# A nanobody interface on the UPF0102 protein DCE41_20520

The target was DCE41_20520, a UPF0102 family protein from Cytophagales, and the binder was a nanobody. All structures and effects described here are unverified predictions from a structural model.

Target sequence: MGDQQKTGNQGEVLAQTFLERKGYTLEAKNYRYGKGEIDLVMRAADGWLVFVEVKARKNDFYGNPEQFVSRNQIRQIQKAAEGYLENNGWTPKIRFDIVAILLTNPPQLEHLEDAF

Starting nanobody: QVQLVETGGGLVQAGGSLRLSCAASGRTSSIKLMAWFRQAPGTEREFVALISSLGVAIYADSVKGRFVISRDNDKNMAYLQMNSLKSEDTAIYYCGAALSLTARRARSASSINYWGQGTQVTVSS

Co-folded model of the target and the binder:
């Protein structure tokens, strides 16, 4: 398992735990549809279906372009969310969130609700 | 109390580049997002880009691929590198700071808690 994949896996566990403490429940993890992937599909405490992109890194958070959420990545996530809705039931109450994590000790987390 | 000061505006020909800087001072630890908005005559102030304290950047569609936002948390600075400038980019550019991590709200001018004075960018054809 490479360092990038291991960092991503650590980030997803931290994001899931963080969101669960906010009353979210997990519906799917690493959901794939076509070329798109959604890191976490969560149900918020208020019933919203939340598609979560997790951005985790270990170093360099000043002007780092790898933390950039590209238009292409957004489009692929939105397509995968459409697939999830087709396969698991349509609802108008959907949201796309970002959880950003710097893997310091302790980790620093930012939860950007309704990010796109 | 946060104060924001923009620098780097000016006159530039189409296709050119400018780099805007925003210096934050005061209670800067409360800032969750730094953002750039712009306003052309006769229009409402519109979102350009934002960057979180951990470096997540989001852009308006109209500037995607041409503009790059960055920040230096140690210096309390945010920057907007504007490349391939078009006449449509002519506007007063405002640095904004938000105390909340609601990105959809931060993309609305009403969600910004503190504003700079603005800096004029004029792109001649």
């Amino acid at each position: 398992m490479g360092d990038q994949q291991k960092t991503g896996n650590q980030g997803e566990v931290l994001a899931q735990t963080f969101l669960e403490r906010k009353g979210y429940t997990l519906e799917a993890k690493n959901y794939r549809y076509g070329k798109g992937e959604i890191d976490l599909v969560m149900r918020a405490a208020d019933g919203w279906l939340v598609f979560v992109e997790v951005k985790a890194r270990k170093n360099d958070f000043y002007g780092n372009p790898e933390q950039f959420v590209s238009r292409n990545q957004i489009r692929q996530i939105q397509k995968a969310a459409e697939g999830y809705l087709e396969n698991n039931g349509w609802t108008p109450k959907i949201r796309f969130d970002i959880v950003a994590i710097l893997l310091t000790n302790p980790p620093q987390l930012e939860h950007l609700e309704d990010a796109f | 109390q946060v104060q924001l000061v923009e620098t780097g505006g000016g006159l530039v020909q189409a296709g050119g580049s400018l780099r805007l800087s925003c210096a934050a001072s005061g209670r800067t630890s409360s800032i969750k997002l730094m953002a750039w908005f712009r306003q052309a005559p006769g229009t409402e102030r519109e979102f350009v880009a934002l960057i979180s304290s951990l470096g997540v950047a989001i852009y308006a569609d109209s500037v995607k691929g041409r503009f790059v936002i960055s920040r230096d948390n140690d210096k309390n600075m945010a920057y907007l590198q504007m490349n391939s400038l078009k006449s449509e980019d002519t506007a007063i550019y405002y640095c904004g700071a938000a105390l909340s991590l609601t990105a959809r709200r931060a993309r609305s001018a009403s969600s910004i808690n503190y504003w700079g004075q603005g800096t004029q960018v004029t792109v001649s054809s």

The site spanned a strand surface (Ile98, Ala100, Leu102 and Gln108 to Leu112), the terminal stretch from Glu113 to Phe116, and loops bearing Phe61, Tyr62 and Phe68. Both chains are numbered sequentially, without an antibody numbering scheme. At each step, a script introduced mutations into the best nanobody so far, called the template.

## The strand surface and its edges

Step 1 combined G55S in CDR2 with L101T/T102N in CDR3. The binder's Leu101 had rested against target Glu110, while its Gly55 and Thr102 only grazed the target. Relative to the template, the predicted interaction was neither stronger nor weaker, and the mutations were dropped. Thr101 hydrogen-bonded to the backbone of target His111 and Glu113 and lay against Leu112, but binder Leu54 lost touch with target Leu102. Gains and losses may have cancelled.

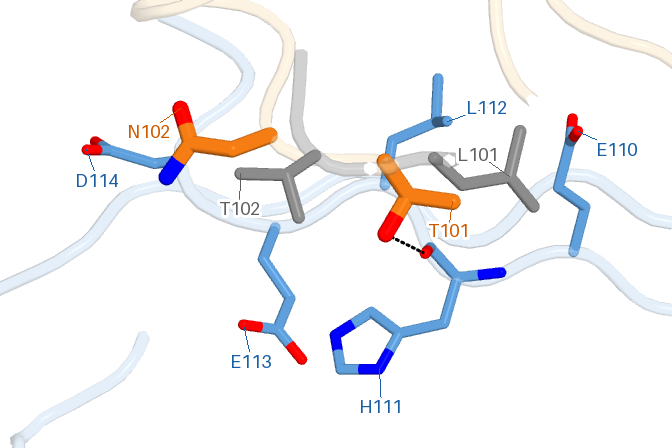
L101T/T102N beside target Glu110 to Asp114, with old side chains in gray, new ones in orange and target residues in blue. Throughout, dashed lines are the polar contacts of just the one model drawn; the description keeps to bonds found in a majority of the models.

Step 2, I58A, shortened a CDR2 side chain that had packed against target Ala115. The binder showed a loss in computed affinity. Ala58 made no steady contact, probably because a methyl group could not reach as far as isoleucine.

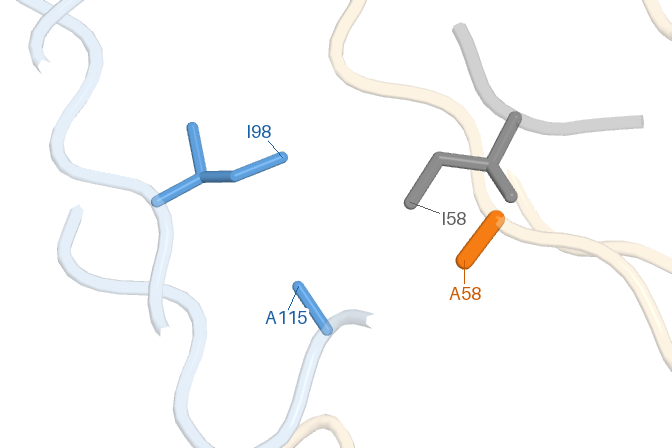
I58A near target Ile98 and Ala115.

Step 3 introduced S52T/L54V/V56G into CDR2. Ser52 had hydrogen-bonded to target Glu110, Leu54 had covered the target patch around Ala100, Leu102 and Leu109, and Val56 had touched target Ile98 and Leu112. Predicted binding was far weaker, and no reliable bound arrangement emerged. Removing hydrophobic bulk at two neighboring contact points was a plausible cause, although S52T may have contributed.

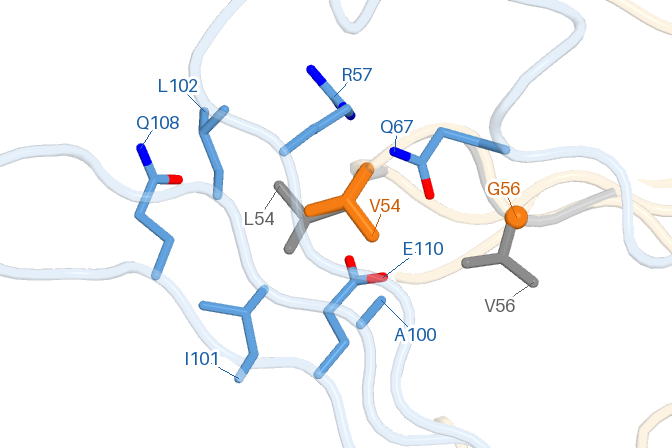
L54V/V56G laid onto the template's pose, near target Ala100, Leu102, Gln108 and Glu110.

Step 4, L54F/V56I/R104G, enlarged the same two hydrophobic residues and removed a CDR3 arginine that had formed a salt bridge and a backbone hydrogen bond with target Asp114. The combination improved modelled binding and became the template. The binder shifted: Phe54 retained most of the strand contacts and engaged target Phe61 through both packing and a backbone hydrogen bond, while Ile56 reached target Phe61, Phe68, Ala100 and Leu112. Binder Ile51, Ser53 and Asn73 gained contacts with target Tyr62, and Gly104 had no steady partner. The larger side chains probably bridged the strands and the aromatic loop, though no mutation was tested alone.

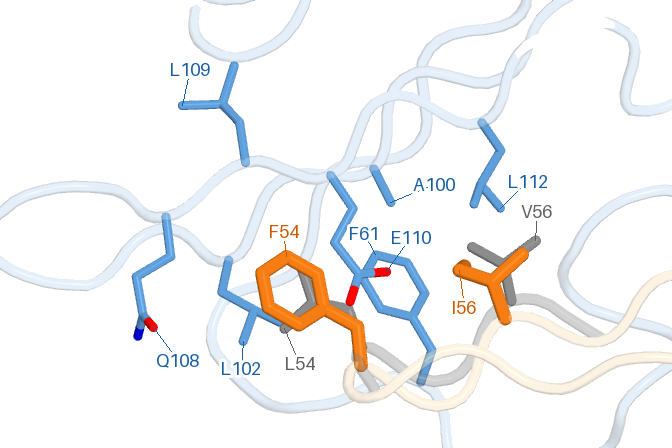
L54F/V56I among target Phe61, Ala100, Leu102, Glu110 and Leu112.

## The Phe61 loop and the Asp114 flank

Step 5, F54Y, added a hydroxyl to the ring lying against target Phe61, Ala100 and Leu102. This made the predicted interaction much weaker, and the binder could not be placed with confidence. The largely nonpolar patch probably offered neither room nor a hydrogen-bonding partner for the hydroxyl.

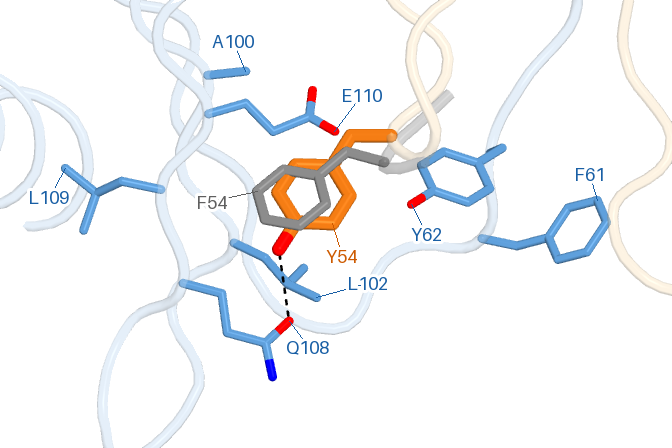
F54Y near target Phe61, Tyr62, Ala100 and Leu102.

Step 6, G55A, altered a glycine that had only brushed target Phe61 and Tyr62. Computed affinity fell relative to the template. Ala55 packed against Phe61, but binder Phe54 lost its backbone bond to that residue, and Ile56 and Ile51 lost their packing on Phe61 and Tyr62, respectively. Serine had been tolerated here in step 1, so the preference for glycine may have arisen with the closer approach to the loop.

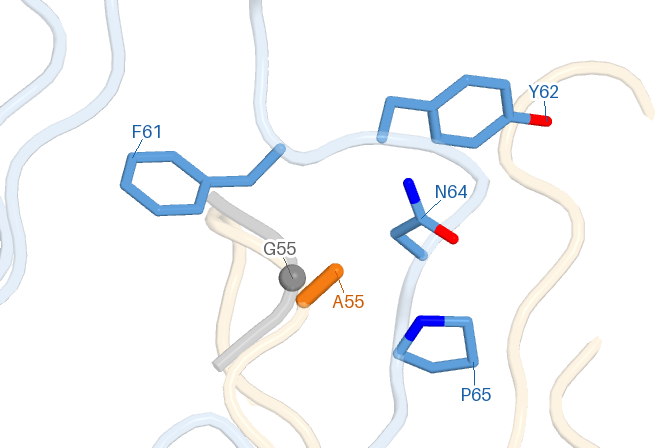
G55A beside target Phe61, Tyr62, Asn64 and Pro65.

Step 7 placed A98G/R105G/A106L in CDR3. In this template, Arg105 formed a salt bridge with target Asp114, Ala106 made a backbone hydrogen bond with target Glu113, and Ala98 had no steady target contact. Binding was predicted to be weaker. Neither glycine held a contact, and Leu106 leaned on target Leu112 without the backbone bond. The new packing apparently did not repay the lost polar interactions.

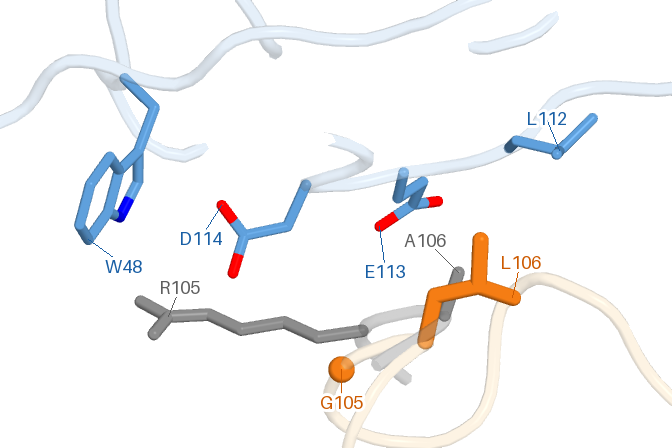
R105G/A106L near target Trp48, Leu112, Glu113 and Asp114.

Step 8 was F54T/Y59G/G104A. Of the binder residues replaced, Phe54 had joined the target's strands to Phe61, Tyr59 had skimmed target Pro65, and Gly104 had lacked a steady partner. The set severely impaired modelled binding and left no dependable pose. Replacing the ring with a small polar side chain was the likeliest cause, since the other positions had offered little contact.

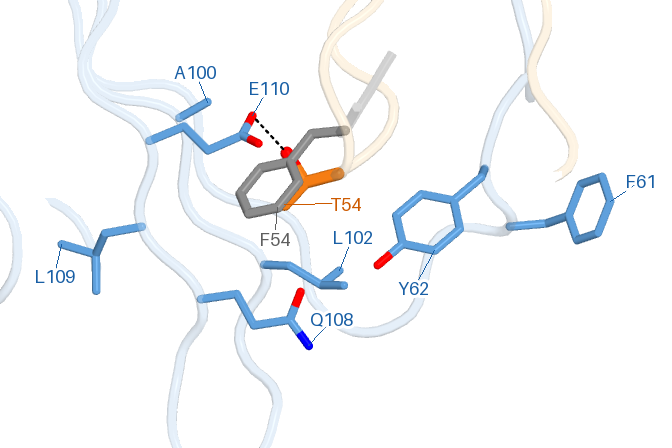
F54T near target Phe61, Ala100, Leu102 and Glu110.

Step 9, Y59S, changed only the tyrosine skimming target Pro65. The predicted interaction was about as strong as before, and the template was retained. Ser59 made no steady contact. Binder Ser52 and Ile58 gained packing on target Leu112 and Val69, respectively, while some contacts with target Phe61 and Tyr62 lapsed. The tyrosine ring therefore seemed dispensable.

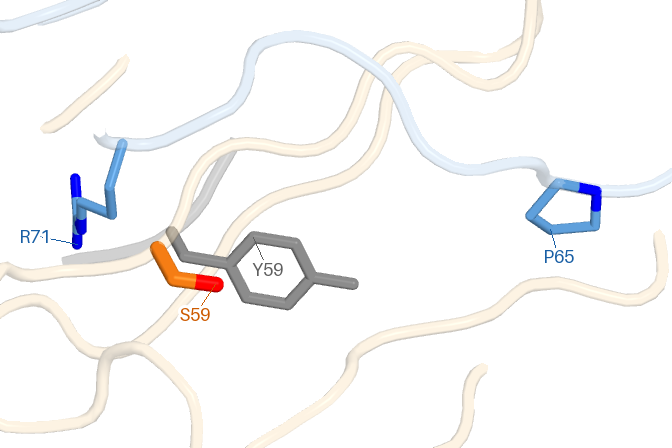
Y59S near target Pro65 and Arg71.

Step 10, S52G/F54E/R105Q, replaced the binder's hydrogen-bond donor to target Glu110, its central aromatic ring and its salt-bridge partner for target Asp114. Computed affinity dropped sharply, with no convincing complex. A carboxylate would be expected to fare poorly on a hydrophobic patch beside Glu110, but the three effects could not be separated.

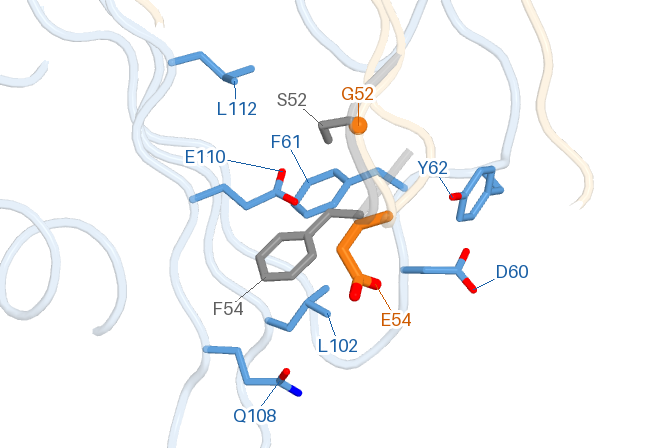
S52G/F54E laid onto the template's pose, near target Phe61, Leu102, Glu110 and Leu112.

Step 11, F54L/I56V/A106L, restored the original residues at two CDR2 positions touching target Phe61 and again replaced the alanine bonded to target Glu113. Predicted binding was weaker. The pose shifted, Leu54 and Val56 reverted to roughly their starting contacts, and the contacts gained with target Tyr62 disappeared. Leu106 again traded the backbone bond for packing on target Leu112. This was consistent with the larger CDR2 pair securing the loop, although A106L may have shared in the loss.

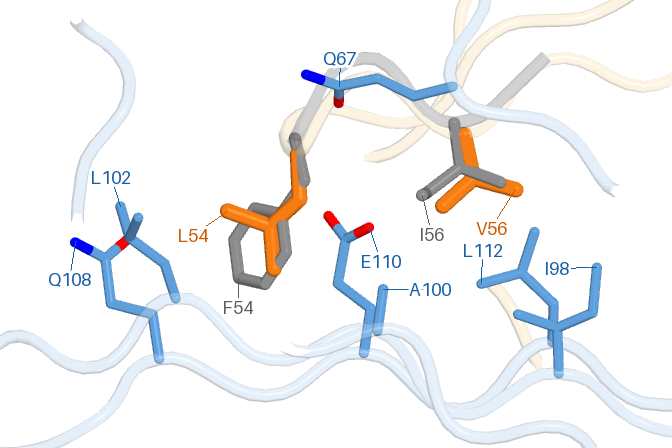
F54L/I56V near target Ile98, Ala100, Leu102 and Leu112.

## CDR3 and the rim of the site

Step 12, R107N, shortened a CDR3 arginine that had lain against target Ala115. The mutation greatly impaired modelled binding, and no trustworthy pose remained. That packing alone hardly explained so large an effect. Arginine's reach and positive charge may have mattered near the target's acidic Glu113 and Asp114.

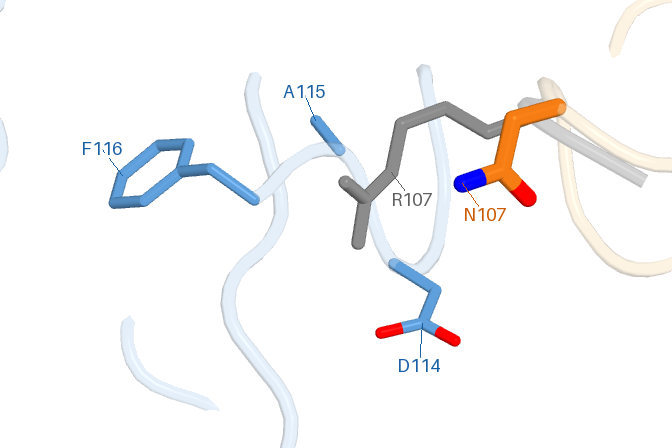
R107N beside target Asp114, Ala115 and Phe116.

Step 13, T102E, put a negative charge at a CDR3 position with no steady target contact. The predicted interaction was stronger, and the variant became the template. Glu102 also lacked a steady partner, and the only gain was binder Tyr59 packing on target Phe68. The contacts did not clearly account for the improvement.

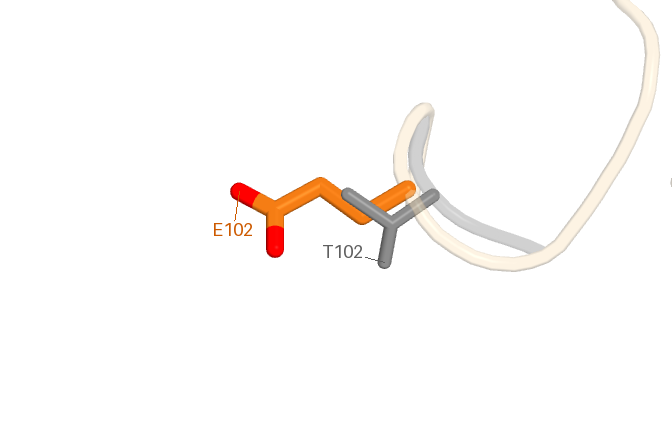
T102E, with no target residue close enough to be drawn.

Step 14 was S53L/Y59E/L101T. Ser53 had bonded to target Tyr62 and Glu110, Tyr59 had rested on target Phe68, and Leu101 had packed against target Glu110 and Leu112. The binder gained computed affinity, and all three mutations were carried forward. Leu53 kept the backbone bonds while giving up the side-chain bond to Glu110, and Glu59 still touched Phe68. Thr101 hydrogen-bonded to the backbone of target His111, and binder Ala57 gained a backbone bond with target Gln67 and packing on Phe68. These additions may have helped, but L101T had also appeared in the neutral step 1, and no single mutation could be credited.

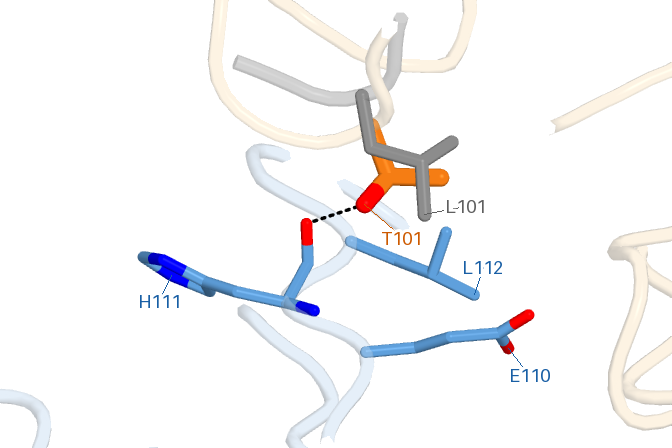
L101T beside target Glu110, His111 and Leu112.

Step 15, F54L/I56V/E102T, reverted three binder positions. Phe54 and Ile56 had spanned the strands and target Phe61, and Glu102 had by then acquired a salt bridge with target Lys22 and packing on His111. Predicted binding was much weaker. Leu54 and Val56 no longer engaged Phe61, several contacts with target Tyr62 and Gln67 were lost, and Thr102 merely grazed target Glu113. New contacts with target Phe68, Val69 and Leu112 evidently did not compensate for the looser hold on the loop and the missing salt bridge.

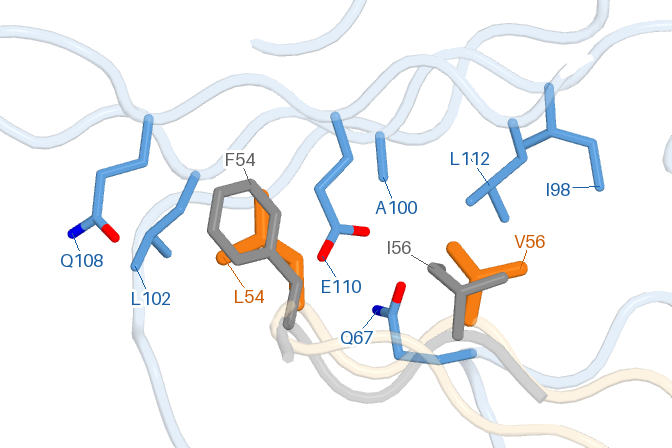
F54L/I56V near target Gln67, Ile98, Ala100 and Leu112.

## The assembled interface

The best design came from step 14 and carried S53L/L54F/V56I/Y59E/L101T/T102E/R104G. It was predicted to bind far better than the starting nanobody, with a confidently modelled interface.

Final nanobody: QVQLVETGGGLVQAGGSLRLSCAASGRTSSIKLMAWFRQAPGTEREFVALISLFGIAIEADSVKGRFVISRDNDKNMAYLQMNSLKSEDTAIYYCGAALSTEAGRARSASSINYWGQGTQVTVSS

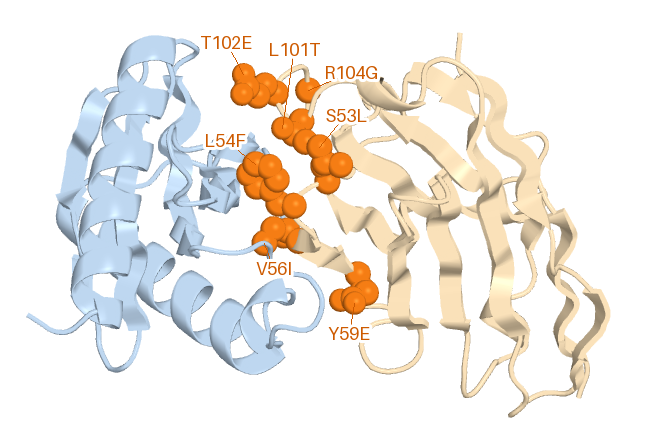
The final complex, with the target in pale blue, the binder in pale orange and side chains that differ from the start as orange spheres.

The predictions favored a hydrophobic CDR2 core, with binder Phe54 and Ile56 covering target Ala100, Leu102 and Leu112 and drawing in Phe61. Around it, they favored glycine at binder position 55 and isoleucine at 58 against target Ala115, while Ser52 kept its hydrogen bond to target Glu110. Positions 53 and 59 appeared more permissive.

In CDR3, the preferred design placed glutamate at 102 near target Lys22, arginines at 105 and 107 beside target Asp114, and Thr101 and Ala106 bonded to the target's backbone. The predictions argued against tyrosine at 54, alanine at 55 or 58, and asparagine at 107. Small or charged residues at 54, smaller residues at 56 and leucine at 106 were also disfavored, though only as parts of combined mutations.